Designing a nanobody against a DUF3168 domain-containing protein

The target is a DUF3168 domain-containing protein: MSSSPDIIKDASDALKPISDRKIIVMQGWYDKNIHDKHVTLWDLGENDENYSDDDAEGVTLSVQVTIFSESDEVELAREIKSLMKANDFSFDGRNGDDSKPEDGIYMKAQRFSKFYETEE

The starting nanobody is: EVQLVESGGGLVQPGGSLTLSCAASGSTSGVKGMAWYRQAPGKKRELVAGIDGSGKLQYMDSVKGRFTISRDNAKNSVYLQMNSLRAEDTAVYYCAAMDTSSLGRIYWGQGTLVTVSS

Backbone model:
């Protein structure tokens, strides 16, 4: 069994209340044909900043959580942020430009990070 | 400021093959994934195939087994091998790149036309 950090699994687990009410939460690329509204997860890898310079060692991994919808999903974005923070993720920011006019699709991207202690 | 350039489109007979290429240039260090979308006349743009930040592959159901996406990170390029082409594959094919350095920005190419006609 793998004991490696899996930020996609951890993010998916954190967002289970959203997926339980039939909003698709998936790793990968936006696909409008699946649903009008869905949430994508993107593994961003290790954070460039090094916070382990004392006795404790580990890695900080980042994930981007993006809502795609024909509506401006302000409340879903707040709920995602709340759920992620409740599951030990830190909130690192949200983009200020939420849509592309040519597609009519709102895109709300939020970035989160989580520290994972070193293990074998 | 990522620029994407597609090539390889053209006219092909049903059952034929094409390889699409897309090269990314500019500030590409934040590009975490690349994909191919297509848009047929009168339809919305739809995902054909993609590679995400973890290397996971996605294919739409109708192209599984016929199309193969691949990526050459050294060349900042993504390819779409299209085999067993059908009339319904006729569309403008767009390369997409996800740049996560600016919180989820998607860059698009200008598109390359694929026409499958007997």

All structures and binding effects described here are computed predictions, and none has been measured.

1. In the starting binder, Lys56 rests against target Gln27, Thr100 touches target Leu44, and the backbones of Thr100 and Gly104 hydrogen-bond to target Arg111 and Gln64, respectively. Are K56F, T100F and G104S likely to hurt the interaction? No, they are predicted to help, and this design becomes the running best. Phe56 stays against Gln27, while Phe100 keeps the backbone bond and spreads across target Trp42, Leu44, Gln64 and Arg111. Ser104 hydrogen-bonds to target Gln64, Arg111 and the Asn95 backbone, although binder Leu103 stops packing against Asn95. The broad ring and added hydroxyl plausibly explain the gain, but their shares cannot be separated.

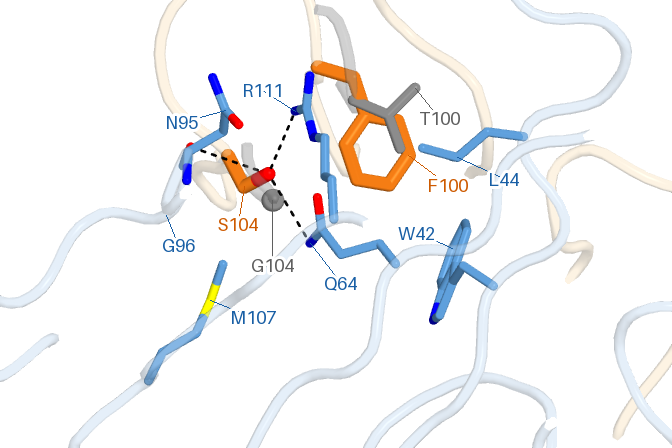
G104S and T100F near target Trp42, Leu44, Gln64 and Arg111, with old side chains gray, new ones orange and target residues blue. Each close-up shows one of several predicted models, with close polar atoms joined by dashes; some don't hold up in repeat predictions, and the text doesn't count them.

2. Binder Phe100 now covers the target's Trp42 and Leu44 patch, and Ser104 bonds to target Gln64 and Arg111. What happens to binding with F100P and S104G? Predicted binding falls sharply, and the running best stands. No reliable bound arrangement emerges, so any reason is an inference: proline lacks both the aromatic ring and a backbone NH, and glycine removes the hydroxyl.

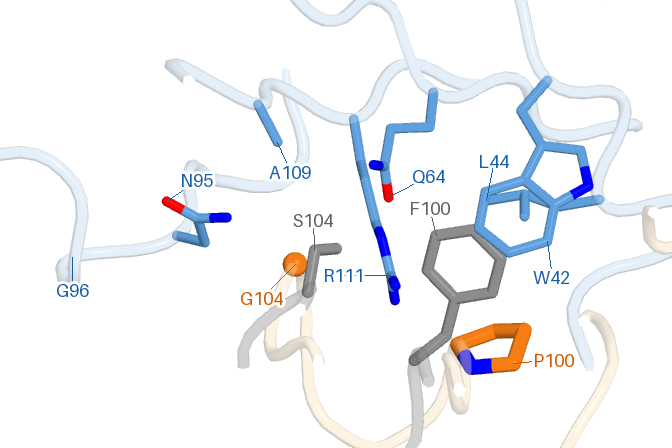
S104G and F100P beside target Trp42, Leu44, Gln64, Asn95 and Arg111.

3. The binder's Ile51 backbone bonds to target Trp29, Asp52 bonds to target Gln27, and both Asp52 and Phe100 touch target Trp42. Will I51V, D52Y and F100H let the binder engage more strongly? No, it is expected to engage far less strongly, and the changes are dropped. The binder cannot be placed with confidence. Tyrosine may crowd position 52, and histidine offers a smaller, more polar ring at 100.

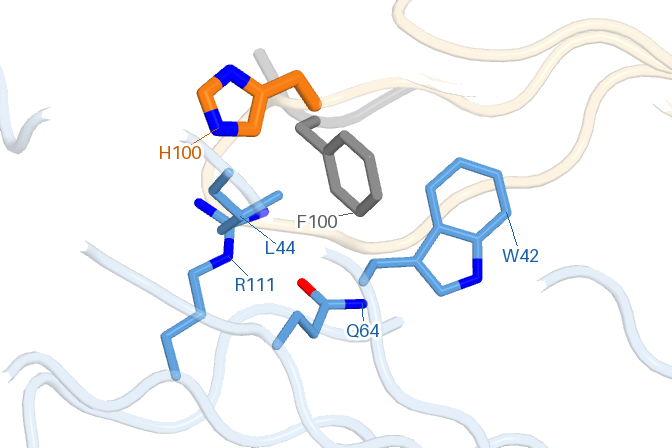
F100H laid onto the earlier design's pose, with target Trp42, Leu44, Gln64 and Arg111.

4. In the binder's CDR1, Gly33 and Met34 only graze target Trp29, while Ser104 in CDR3 bonds to target Gln64 and Arg111. Are G33D, M34W and S104G likely to hurt? Yes, modelled binding is weaker, so the running best is unchanged. The new contacts are uncertain. A charge beside a tryptophan ring, extra bulk at 34 and the missing hydroxyl could each contribute.

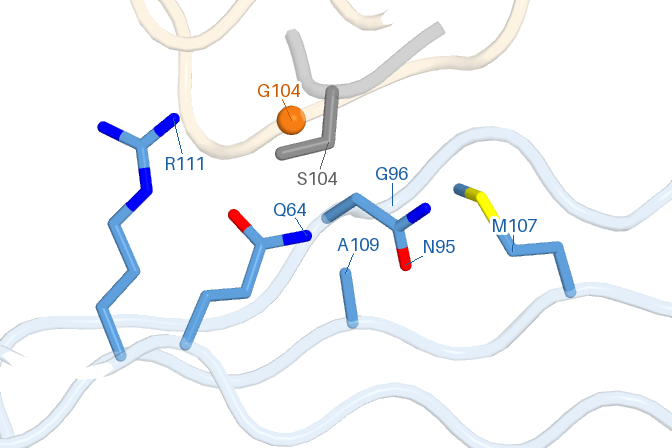
S104G with target Gln64, Asn95, Met107 and Arg111.

5. Binder Ala96 sits against target Trp29, which binder Met34 just brushes. If M34F and A96W are introduced, what happens to binding? It is predicted to decrease greatly, and neither change is kept. No dependable pose is found, but a tryptophan probably cannot fit where a methyl group already meets the target's ring. M34F may add to the cost.

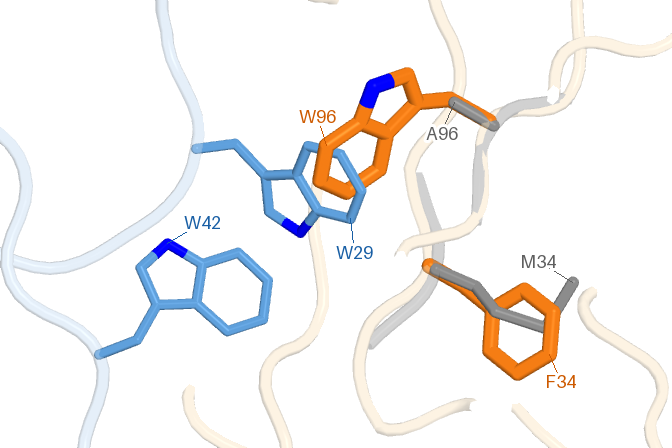
A96W and M34F superimposed on the earlier design's pose, beside target Trp29 and Trp42.

6. In the binder's CDR3, Met98 touches target Trp29 and Trp42, Phe100 also meets Trp42, and Ile106 lightly contacts target Trp29, Phe68 and Met107. Will M98W, F100W and I106W strengthen engagement? No, computed engagement is far weaker, and the design is set aside. Its placement is unresolved, though three bulky indole rings in one loop may well overfill the space.

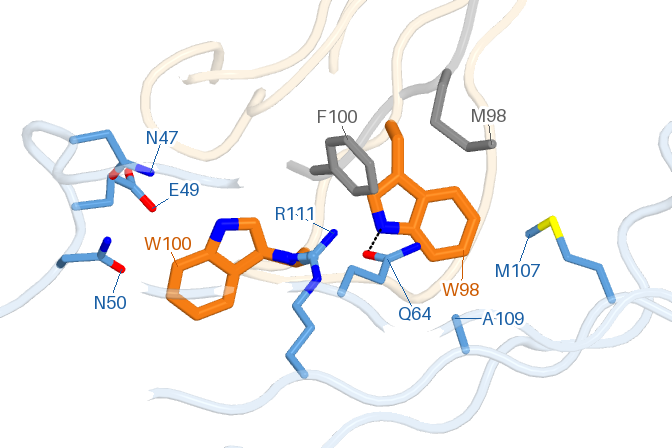
F100W and M98W with target Asn47, Glu49, Gln64, Met107 and Arg111.

7. Binder Gln58 lies against target Gly28 and Trp29 and bonds to the Trp29 backbone, while Phe100 covers target Trp42 and Leu44. Would Q58D and F100W harm the interaction? Yes, the predicted harm is large, and the running best stays. There is no trustworthy structure to inspect. Aspartate is shorter than glutamine and lacks its hydrogen-bond donor, and tryptophan may be too large at 100.

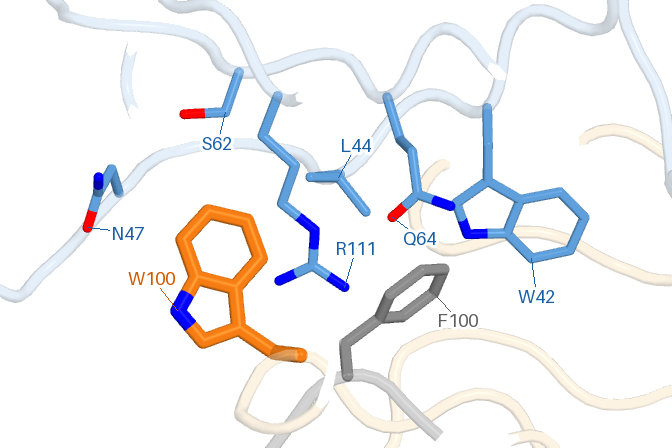
F100W among target Trp42, Leu44, Ser62, Gln64 and Arg111.

8. Binder Asp52 bonds to target Gln27 and touches target Trp42, whereas Met34 and Ser102 only skim target Trp29 and Asn95, respectively. How does binding respond to M34I, D52S and S102Q? It drops steeply in the prediction, so none is carried forward. The pose is uncertain and the cause unclear. Serine may not reach Asp52's partners, or the other changes may reshape their loops.

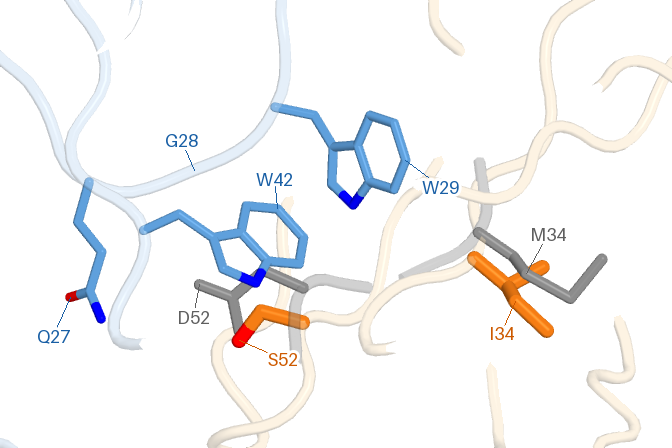
D52S and M34I near target Gln27, Gly28, Trp29 and Trp42.

9. In the binder's CDR2, Ser54 hardly reaches target Gln27 and Asp43, while Gln58 bonds to the target's Trp29 backbone. Will S54L and Q58N give a stronger hold? No, a much weaker one is expected, and both are discarded. No convincing complex is modelled. Asparagine keeps the amide but may be one carbon too short, and leucine may suit its polar neighbours poorly.

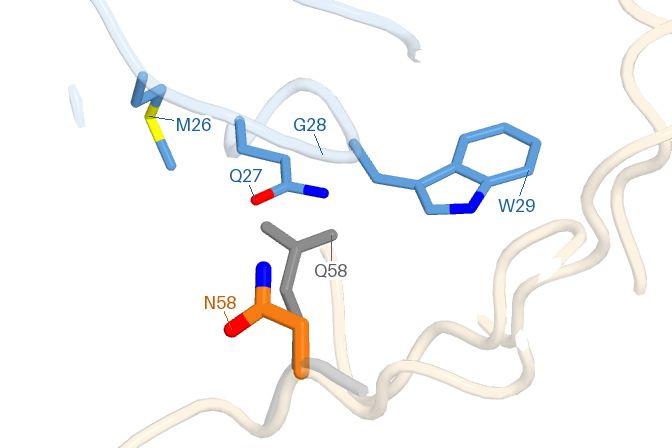
Q58N placed on the earlier design's pose, with target Met26, Gln27, Gly28 and Trp29.

10. Binder Gly33 makes only glancing contact with target Trp29 and Trp42, as does Ser102 with target Asn95. Are G33S and S102G likely to hurt the interaction? No, they are predicted to help greatly, and this design becomes the running best. Ser33 nestles against both tryptophans and hydrogen-bonds to Trp29, and the Gly102 backbone bonds to Asn95. Binder Ile51 loses its bond to Trp29, and Asp52 its bond to target Gln27 and packing against Trp42. Serine may fill a small gap while glycine lets CDR3 bend toward the target, but neither change is tested alone.

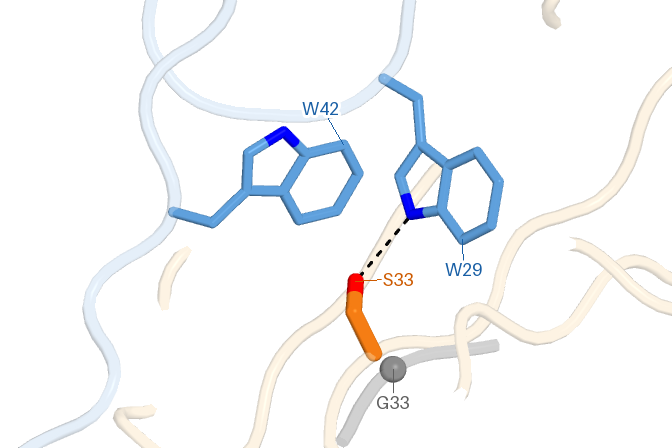
G33S beside target Trp29 and Trp42.

11. Binder Phe56 leans on target Gln27, and Phe100 on target Trp42, Leu44 and Gln64. What happens to binding with F56N and F100H? Computed binding decreases sharply, and the running best holds. Asn56 scarcely reaches Gln27. His100 still meets Trp42 and Leu44, keeps the backbone bond to target Arg111 and adds a bond to Gln64. Elsewhere, binder Met34 gains a backbone bond to target Trp29, and Tyr37 and Lys44 reach target Ile34 and His35, but Ser33 and Tyr37 lose their bonds to target Trp29 and Tyr30. The new contacts apparently cannot repay the loss of those bonds and the nonpolar rings.

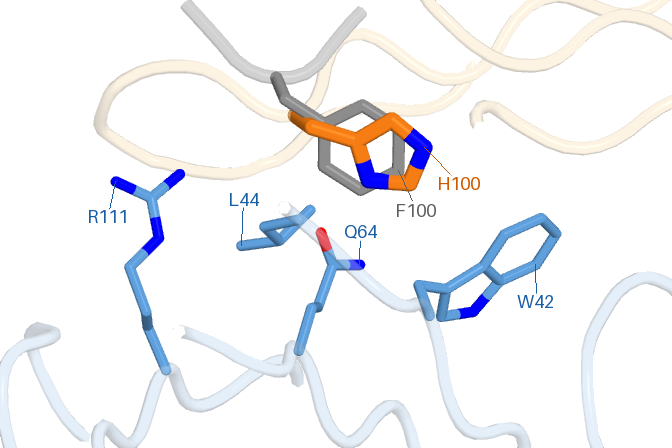
F100H with target Trp42, Leu44, Gln64 and Arg111.

12. Binder Ser33 contacts target Trp29 and Trp42, Gly50 just grazes Trp29, and Ser104 bonds to target Gln64 and Arg111. Will S33G, G50N and S104T let the binder engage more strongly? No, far less strongly by prediction, so the changes are dropped. Thr104 keeps both bonds and adds a backbone bond to target Asn95 and packing against target Met107. Asn50 now presses on Trp29, but Gly33 hardly touches either tryptophan, binder Gln58 and Ile106 stop packing against Trp29, and Gln58 also leaves target Gly28. Disruption around Trp29 therefore seems a likelier cause than the threonine.

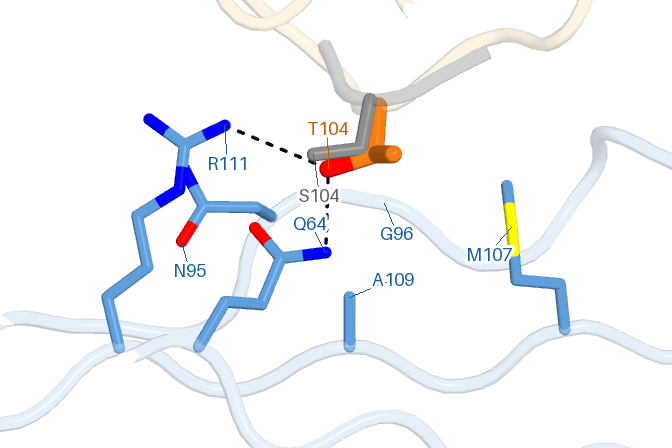
S104T among target Gln64, Asn95, Met107 and Arg111.

13. Binder Phe100 and Ser104 both contact target Gln64 and Arg111, while Arg105 only brushes target Met107. Are F100Y, S104D and R105Y likely to do harm? Yes, modelled binding suffers badly, and the running best remains. Aspartate might seem a natural partner for Arg111, but no reliable pose supports that pairing. Its charge, or the hydroxyl added at 100, may be costly to bury.

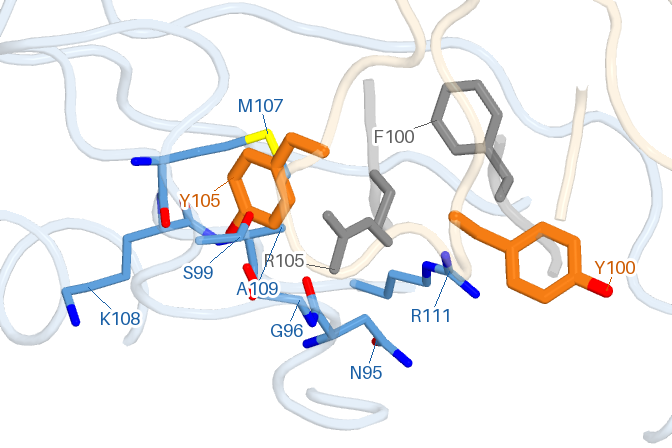
F100Y and R105Y laid onto the earlier design's pose, with target Asn95, Met107, Lys108 and Arg111.

14. Binder Gln58 bonds to the target's Trp29 backbone, Phe100 covers target Trp42 and Leu44, and Ser104 bonds to target Gln64 and Arg111. What do Q58L, F100Y and S104N do to binding? A large decrease is predicted, and none is kept. The bound geometry is unclear. Leucine's side chain cannot hydrogen-bond, and the larger residues at 100 and 104 may crowd each other near Gln64.

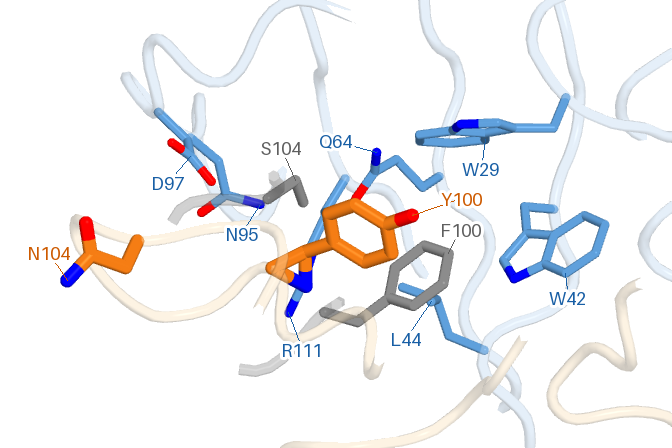
F100Y and S104N near target Trp42, Leu44, Gln64, Asn95 and Arg111.

15. Binder Ser33 and Ala96 both sit against target Trp29, with Ser33 also hydrogen-bonding to it. Will S33D and A96L tighten the interaction? No, it is expected to be far weaker, leaving the running best in place. The binder finds no well-defined position. As in designs 4 and 5, charge at 33 or bulk at 96 may disturb the fit around Trp29, though neither effect is isolated.

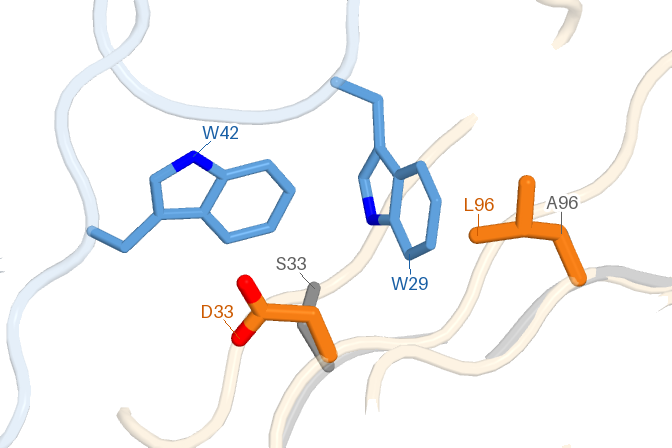
S33D and A96L overlaid on the earlier design's pose, beside target Trp29 and Trp42.

16. Binder Lys32 hydrogen-bonds to the backbone of target Leu44, and Ala96 touches target Trp29. Are K32F and A96I likely to hurt? Yes, severely according to the prediction, and both are discarded. New contacts cannot be assigned reliably. Phenylalanine has no side-chain donor to replace lysine's, and branched isoleucine may take up room that Trp29 needs.

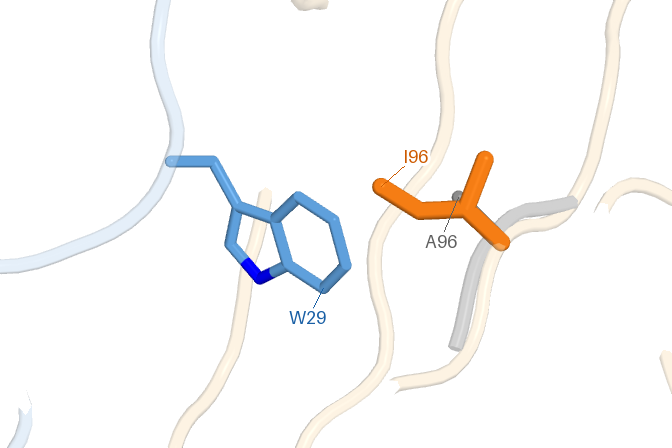
A96I placed on the earlier design's pose, next to target Trp29.

17. The binder's Gly102 backbone bonds to target Asn95, Ser104 bonds to target Gln64 and Arg111, and Ile106 lies against target Trp29, Phe68, Pro101 and Met107. What happens to binding with G102N, S104R and I106L? Predicted binding falls greatly, and the running best is retained. Asn102 has no lasting target contact. Arg104 stretches along target Gln64, Asn95, Met107 and Ala109 without serine's hydrogen bonds, and Leu106 keeps only Trp29 and Met107. These losses probably add up, perhaps worsened by placing a positive charge near Arg111.

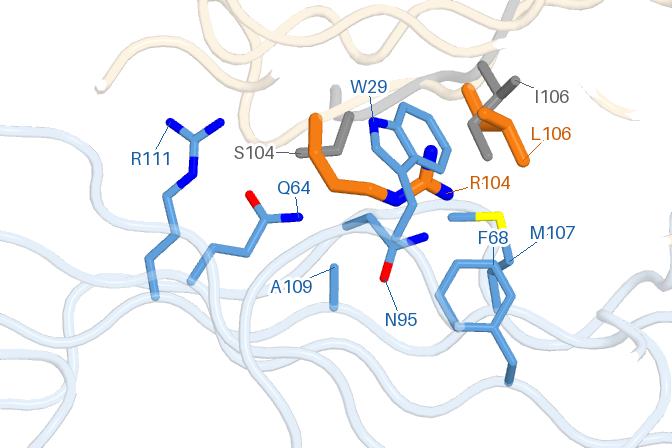
S104R and I106L with target Trp29, Gln64, Phe68, Met107 and Arg111.

The best design overall is design 10, which carries G33S, K56F, T100F, S102G and G104S and is predicted to bind far better than the start. Its sequence is: EVQLVESGGGLVQPGGSLTLSCAASGSTSGVKSMAWYRQAPGKKRELVAGIDGSGFLQYMDSVKGRFTISRDNAKNSVYLQMNSLRAEDTAVYYCAAMDFSGLSRIYWGQGTLVTVSS

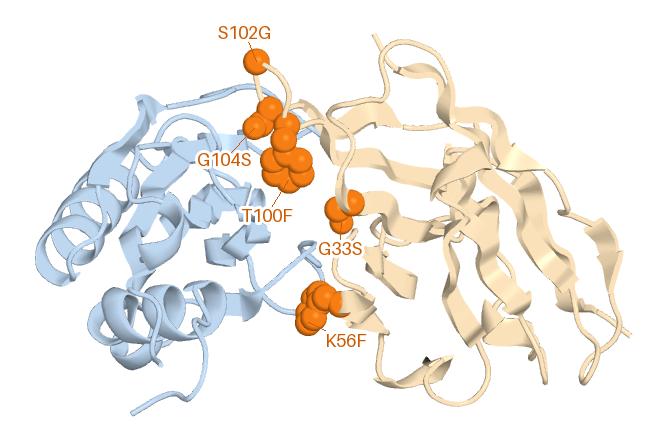
The whole final complex, with the target pale blue, the binder pale orange and side chains that differ from the start shown as orange spheres.

The predictions favor a binder that closely surrounds target Trp29. Binder Ser33, Ala35 and Ala96 supply small side chains there, while Tyr37, Leu47, Gln58, Met98 and Ile106 complete the enclosure. Ser33 and Gln58 also hydrogen-bond to Trp29, and Tyr37 to the neighbouring target backbone, so framework residues take part alongside the loops.

Along the binder's CDR3, they favor phenylalanine at 100 against target Trp42 and Leu44, glycine at 102 for a backbone bond to target Asn95, a small hydroxyl side chain at 104 for target Gln64 and Arg111, and isoleucine at 106 against target Phe68, Pro101 and Met107. Binder Phe56 against target Gln27 accompanies these gains, though its own contribution is unknown.

The predictions disfavor designs with bulk at binder position 96, a negative charge at 33, a shorter or nonpolar residue at 58, a charged residue at 104, or proline, histidine, tyrosine or tryptophan in place of Phe100. Because every design combines changes, these preferences are inferences. Together they suggest that preserving the fit around target Trp29 matters more than adding size or extra contacts.